The nanobody covers a largely helical surface of the chaperone modulatory protein CbpM from Coxiella burnetii, where charged and polar side chains lie among hydrophobic patches. All structures and effects on binding described here are a prediction model's presumably reasonable guesses, not measurements.

Target sequence: MTKQIIKGIIIERSSPLKIDELSQAVHLRREIIIEMVEHRLIEPEGSSPTSWKFDNVCLKRAKIAASFYRDLEINMPGIAIALDLLDKIEHLEQRLRTLERFENQE

Starting binder: EVQLVESGGGLVQAGGSLRLSCAASGFTSGIRQIDWYRQAPGKQRVVVASINKYGEIMYSNSVKGRFTISRDNAKNTVYLQMNSLKPEDTAVYYCAADVRVLYGPVETYWGQGTQVTVSS

Backbone model:
Amino acid sequence: MTKQIIKGIIIERSSPLKIDELSQAVHLRREIIIEMVEHRLIEPEGSSPTSWKFDNVCLKRAKIAASFYRDLEINMPGIAIALDLLDKIEHLEQRLRTLERFENQE
Amino acid sequence: EVQLVESGGGLVQAGGSLRLSCAASGFTSGIRQIDWYRQAPGKQRVVVASINKYGEIMYSNSVKGRFTISRDNAKNTVYLQMNSLKPEDTAVYYCAADVRVLYGPVETYWGQGTQVTVSS
């Protein structure tokens, strides 16, 4: 069993990314990152592009959005719908898991 | 990695009350749900209460109306207020957290447990 919690701790405790670091990580121009924020695909802390800080959740969400944008050529409104649907699926899966836990005991 | 520490267990007379705490640390932003389970001697571990990140709550029929789950986000702590305790509530109580990184697989982490003993 790997006790080096490297992936979990490093991901969780990594310094937040600035916009240029995120741009490099997902291989998209800075302007596209700004567009993602404007469409609420990712929600950094901070009030302006120069002050934005992107945590690991933002990074993973941006990577998914970048795949839709670059590889599938989906526009930003379409990506927003896709991510919203993925979020809804995650919520429903959790509710189902919970109901199954209680049902299997009754 | 998420770490959970339960506290608040002890010996209490029937009809009494206890409040259990489950303090979470580590990757707490990935927590989707906290459950309270209990395991009575010789029995399997069963879920008694849950609260998810959206505030949706569920109770088992055996504790409904007597137990209340709540959350303090500032302290990353979930509570189980147990009222009108019965000898049947005697068990080791565990908190468990469902943890997920965005759309990935769910992993469940467990605390060490805290003993609750209800005397008649």
């Amino acid at each position: 069993m790997t006790k080096q919690i490297i992936k979990g701790i490093i991901i969780e405790r990594s310094s937040p990314l600035k916009i240029d670091e995120l741009s490099q990580a997902v291989h998209l121009r800075r302007e596209i990152i700004i567009e993602m924020v404007e469409h609420r695909l990712i929600e950094p802390e901070g009030s302006s592009p120069t002050s934005w800080k992107f945590d690991n959740v933002c990074l993973k969400r941006a990577k998914i959005a970048a795949s839709f944008y670059r590889d599938l050529e989906i526009n930003m409104p379409g990506i927003a719908i896709a991510l919203d649907l993925l979020d809804k699926i995650e919520h429903l899966e959790q509710r189902l898991r919970t109901l199954e836990r209680f049902e299997n005991q009754e | 990695e998420v770490q959970l520490v339960e506290s608040g267990g002890g010996l209490v007379q029937a009809g009494g009350s206890l409040r259990l705490s489950c303090a979470a640390s580590g990757f707490t932003s990935g927590i989707r749900q906290i459950d309270w389970y209990r395991q009575a001697p010789g029995k399997q571990r069963v879920v008694v209460a849950s609260i998810n990140k959206y505030g949706e709550i569920m109770y088992s029929n055996s504790v409904k109306g007597r137990f209340t789950i709540s959350r303090d986000n500032a302290k990353n702590t979930v509570y189980l207020q147990m009222n009108s305790l019965k000898p049947e509530d005697t068990a080791v109580y565990y908190c468990a957290a469902d943890v997920r990184v965005l759309y990935g697989p769910v992993e469940t982490y467990w605390g060490q447990g805290t003993q609750v003993t209800v005397s008649s």

Numbering runs sequentially along each chain and follows no antibody scheme. Every substitution is made in the binder, on the running best.

In round 1, K53S+R100G improves the modelled interface and is carried forward. In CDR2, Lys53 has no stable partner, whereas Ser53 rests against target Ile9 and Ile10 and hydrogen-bonds to Gln94. In CDR3, losing Arg100 removes salt bridges to target Glu90 and Glu93, but also a likely repulsion from Arg97. The binder shifts, and its Ile31 pairs backbone to backbone with target Ile11. Either smaller side chain may permit this approach to the target's N-terminal segment.

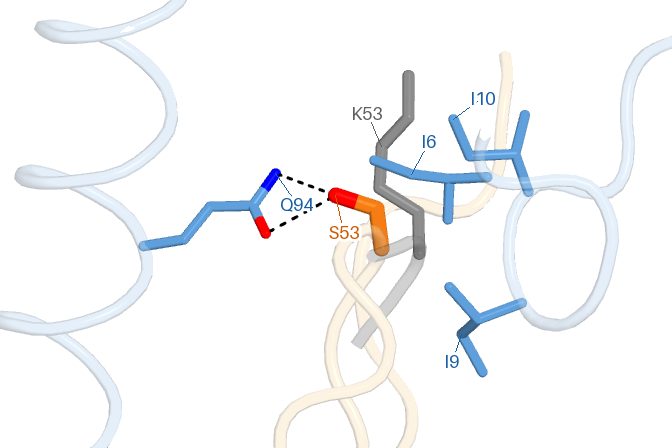
K53S near target Ile6, Ile9, Ile10 and Gln94 (blue), with the old side chain gray, the new one orange and the old binder overlaid on the new pose. These views use one predicted model apiece and draw its polar contacts as dashes; only those that persist from model to model count as bonds in the text.

Round 2 tries Q33T+M58I, which is expected to hurt. In CDR1, the shorter Thr33 loses the glutamine's hydrogen bond to target Thr98. In CDR2, Ile58 keeps the methionine's packing against target Thr98 and Phe102 but misses Leu99. Both replacements may lack reach.

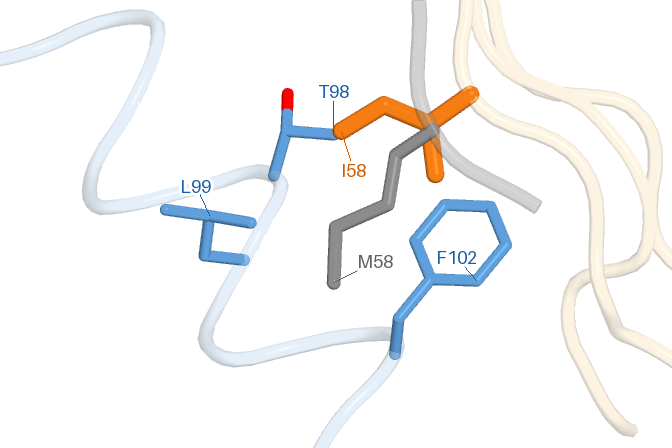
M58I beside target Thr98, Leu99 and Phe102.

In round 3, S50A+M58L is predicted to be harmless, and the running best stands. Binder Ala50 meets target Phe102 as serine does, suggesting that the hydroxyl is dispensable. Binder Leu58 retains only Phe102, so losing target Leu99 is unlikely to explain round 2 by itself.

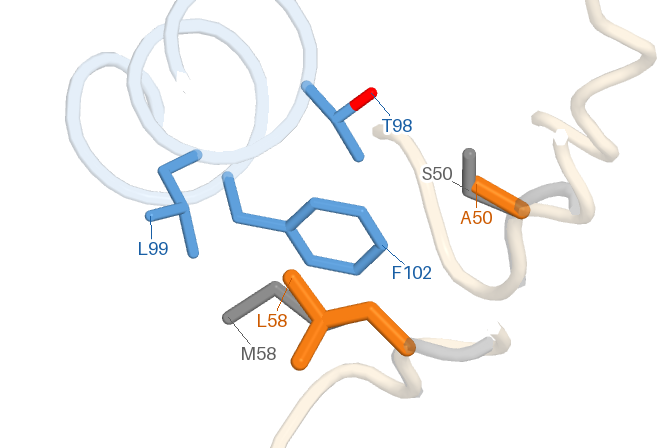
S50A+M58L with target Thr98, Leu99 and Phe102.

With F27N+N52W+E56D in round 4, the modelled interface deteriorates. Phe27 in CDR1 lies along target Ile11, Glu12 and Arg13, while the polar Asn27 engages only Arg13. Binder Trp52 adds packing against target His91 and Gln94, and binder Asp56 gives up His91 while forming a salt bridge to Arg95. The pose moves and binder Ile31 leaves target Ile11, which may outweigh the gains.

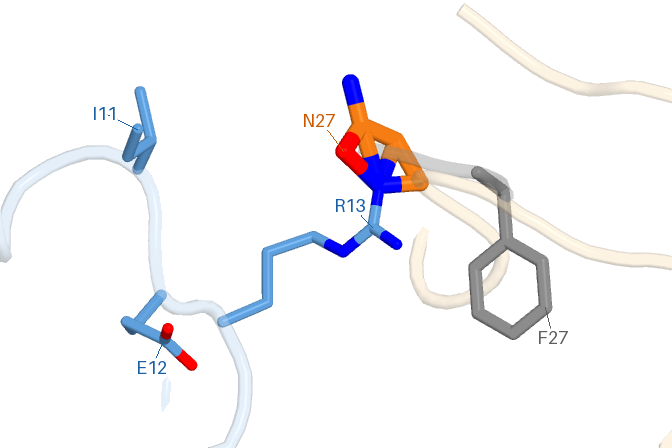
F27N beside target Ile11, Glu12 and Arg13.

Round 5, F27Y+I31M+E56T, is inferior by the score. In a shifted pose, binder Tyr27 finds target Ile10, Glu12 and Lys60. However, binder Met31 loses the pairing with target Ile11, and binder Thr56 no longer reaches target His91 or Arg95. Either loss could matter.

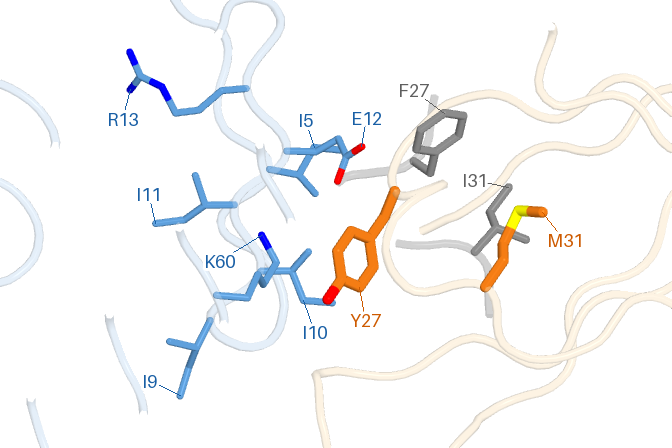
F27Y+I31M with target Ile5, Ile9 through Arg13, and Lys60.

Round 6 introduces S50T+N52Q+L102Q and is predicted to be harmful. Binder Thr50 and Gln52 both gain contact with target Thr98. In CDR3, Leu102 sits against target Val57 and Glu90, but glutamine only grazes that area, so the cost may lie in lost hydrophobic packing.

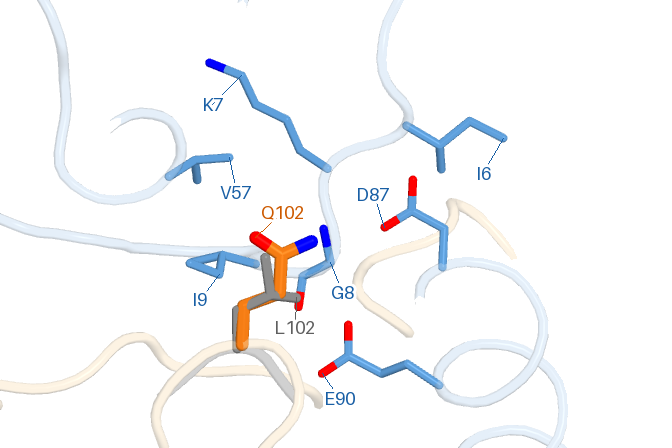
L102Q among target Ile6 through Ile9, Val57, Asp87 and Glu90.

In round 7, F27M+S53A leaves the score essentially unchanged and is not kept. Binder Met27 loses most of the ring's packing, and Ala53 touches target Gly8 without bonding to Gln94. The backbone of binder Ile31 switches from target Ile11 to Ile9, while that of binder Arg32 takes up Gln94, perhaps compensating.

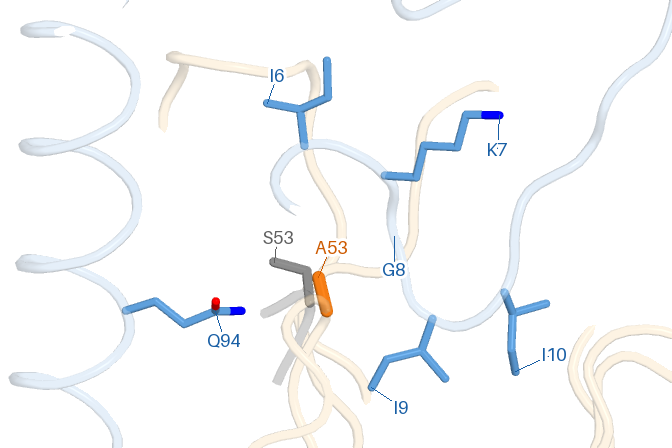
S53A near target Ile6 through Ile10 and Gln94.

The pair in round 8, I31R+I34F, is expected to hurt. Binder Arg31 exchanges packing and backbone pairing with target Ile11 for a backbone hydrogen bond to Gln94, and the pose changes. A charged side chain plausibly suits the isoleucine-rich segment poorly. Binder position 34 has no lasting target contact before or after, so any effect there is presumably indirect.

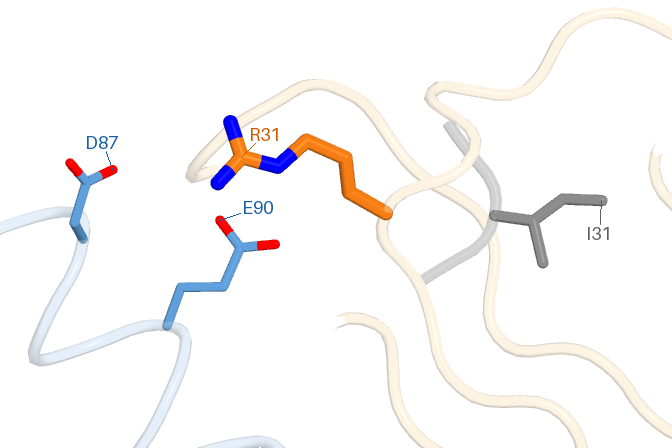
I31R with target Asp87 and Glu90, the old binder overlaid on the new pose.

Round 9 makes I31L+Q33D, predicted to be harmless but not carried forward. Binder Leu31 preserves hydrophobic packing and backbone pairing, now with target Ile10. Binder Asp33 replaces the hydrogen bond to target Thr98 with a salt bridge to Arg101. These look like even exchanges.

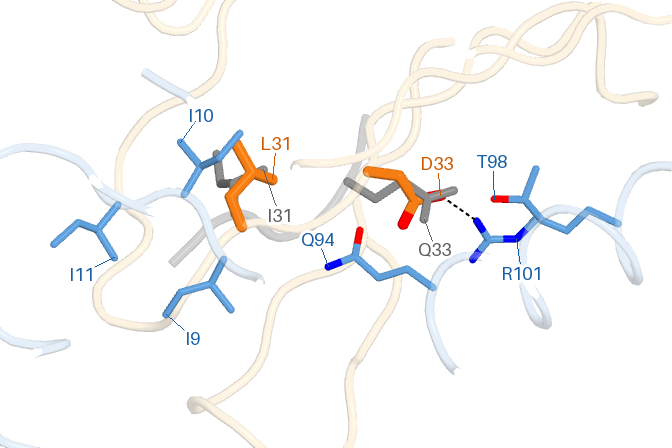
I31L+Q33D with target Ile9 through Ile11, Gln94, Thr98 and Arg101.

With E56T+Y59I+Y103I in round 10, the modelled interface deteriorates sharply. In the running best, Tyr103 of CDR3 nestles among target Lys60, Arg61, Ile64, Leu86, Asp87 and Glu90, hydrogen-bonding to Arg61 and Asp87. Isoleucine offers neither ring nor hydroxyl, making it a likely cause. Yet binder Glu56 also has contacts to lose, and Tyr59 brushes target Phe102. The variant cannot be placed reliably, so its contacts are unknown.

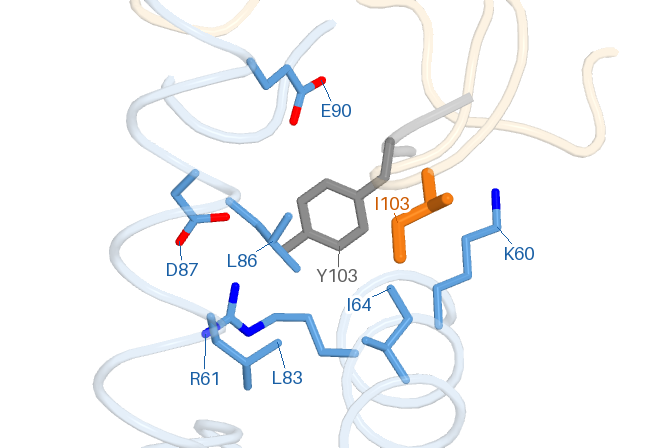
Y103I with target Lys60, Arg61, Ile64, Leu83, Leu86, Asp87 and Glu90.

In round 11, N52Y+Y103H is inferior by the score. Binder Tyr52 adds packing against target Gln94, Arg95 and Thr98. Binder His103 stays at the tyrosine's site and bonds to target Asp87 and Glu90, but loses Lys60 and Arg61. The smaller ring may be unable to span the site.

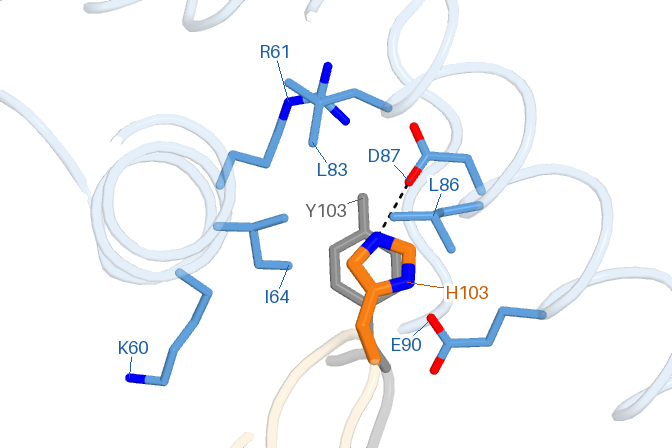
Y103H among target Lys60, Arg61, Ile64, Leu83, Leu86, Asp87 and Glu90.

Round 12, N52D+S53K, is predicted to be harmful. Binder position 52 remains at the margin, while Lys53 trades the serine's contacts with target Ile9, Ile10 and Gln94 for a salt bridge to Glu90. The binder moves, and CDR1 loses packing and backbone pairing at target Ile11, a possible source of the penalty.

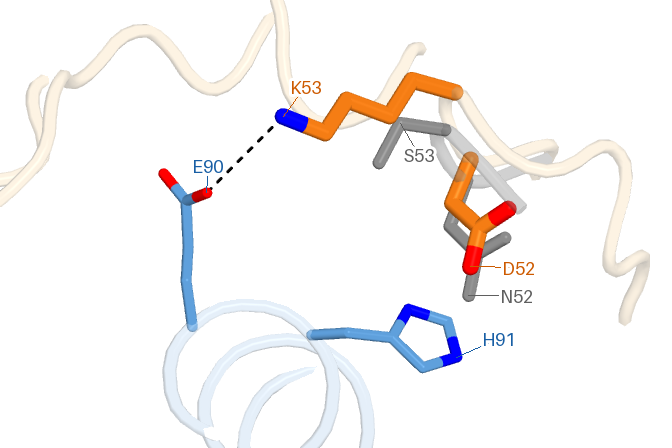
N52D+S53K near target Glu90 and His91, the old binder overlaid on the new pose.

In round 13, R32K+T108R is expected to help slightly and joins the running best. Lys32 in CDR1 keeps the salt bridge to target Glu90 and adds packing there. Arg108 in CDR3 lies against target Arg101, which threonine scarcely reaches. Both new side chains sit near target arginines, so repulsion may offset part of the gain.

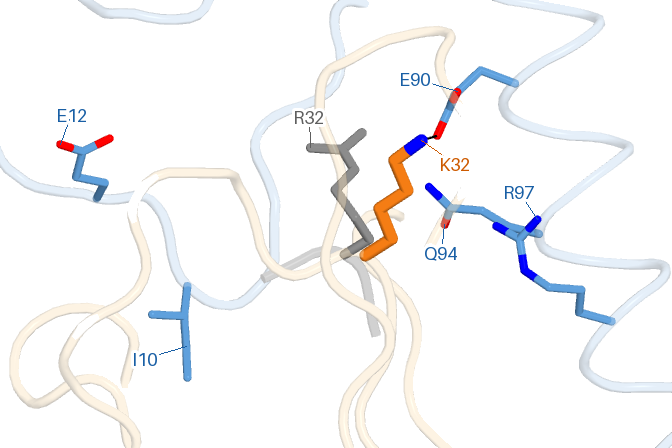
R32K with target Ile10, Glu12, Glu90, Gln94 and Arg97.

Round 14 tests I31W+L102F, and the modelled interface deteriorates. Binder Ile31 by now pairs with target Ile10, as does Trp31. Binder Phe102 leaves the leucine's partners, target Ile6, Lys60 and Glu90, for Arg61, Ile64, Leu83, Leu86 and Asp87. It may compete with binder Tyr103, which loses its hydrogen bond to Arg61 as the pose shifts.

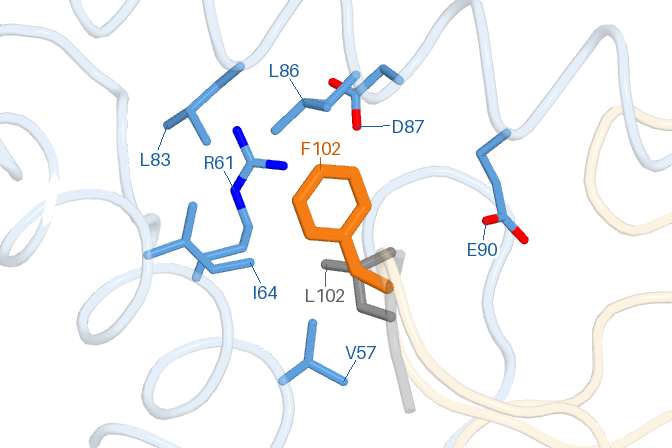
L102F among target Val57, Arg61, Ile64, Leu83, Leu86, Asp87 and Glu90.

In round 15, G30L+M58K+V101E is slightly superior by the score and is retained. In CDR1, Leu30 adds packing against target Ile11 and Lys60 that glycine cannot supply. In CDR3, Glu101 forms a salt bridge to the same lysine, where valine has no stable partner. Binder Lys58 keeps the methionine's contacts, presumably through its long aliphatic stem.

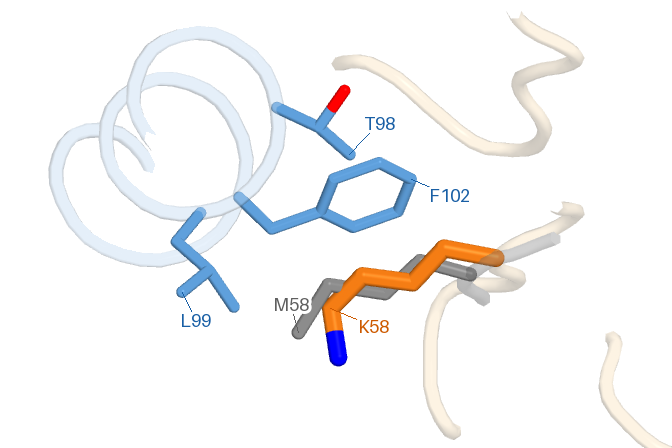
M58K beside target Thr98, Leu99 and Phe102.

Round 16, S53K+K58M, is predicted to be neutral and is not adopted. Binder position 58 keeps the same partners. Binder Lys53 again bridges to target Glu90 in a shifted pose, giving up Gly8, Ile9 and Gln94, while the backbone of binder Lys32 picks up Gln94. Lysine at 53 thus appears tolerable in some settings.

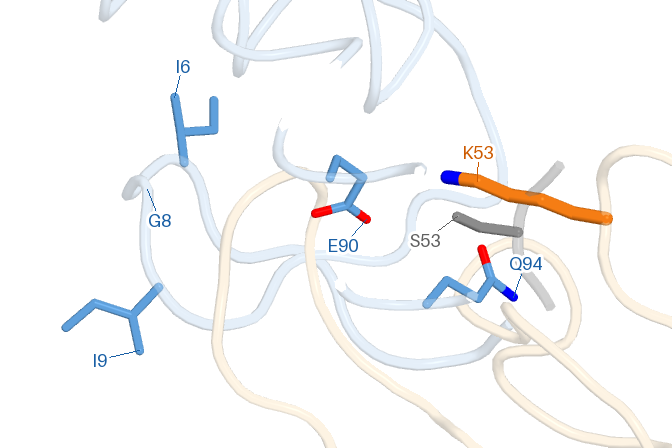
S53K with target Ile6, Gly8, Ile9, Glu90 and Gln94.

The overall best is the round 15 design, G30L+R32K+K53S+M58K+R100G+V101E+T108R. It is far superior to the start by the score, and its interface is confidently predicted.

Final binder: EVQLVESGGGLVQAGGSLRLSCAASGFTSLIKQIDWYRQAPGKQRVVVASINSYGEIKYSNSVKGRFTISRDNAKNTVYLQMNSLKPEDTAVYYCAADVGELYGPVERYWGQGTQVTVSS

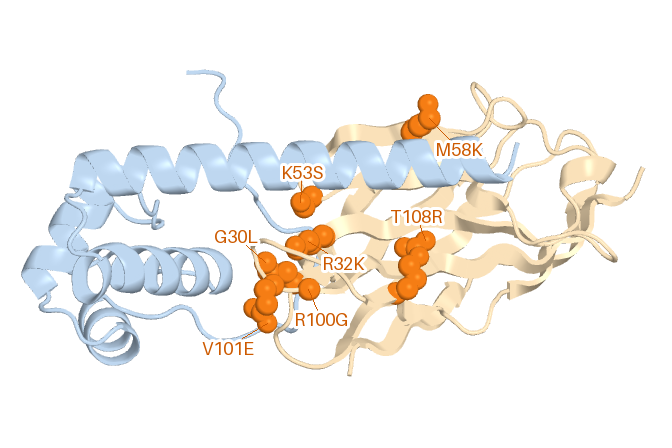
The final complex, with the target pale blue, the binder pale orange and side chains that differ from the start as orange spheres.

The predictions favor a binder that holds both the target's helices and its N-terminal segment, although grouped substitutions make each preference an inference. On the helices, they favor tyrosine at binder position 103, with its ring against target Ile64 and Leu86 and hydrogen bonds to Arg61 and Asp87. Complementary charges accompany it: binder Lys32 meets target Glu90, while binder Asp35, Glu56, Asp98 and Glu101 meet basic residues. Position 33 suits glutamine or aspartate, and position 58 suits methionine or lysine, with leucine tolerated.

Along the N-terminal segment, the predictions favor isoleucine or leucine at binder position 31 with its backbone paired to the target, supported by hydrophobic residues at 27 and 30. A small residue fits at 53, though it is not essential, and leucine is the best-supported choice at 102. They disfavor combinations that shorten Glu56, replace or crowd Tyr103, or break the backbone pairing at position 31.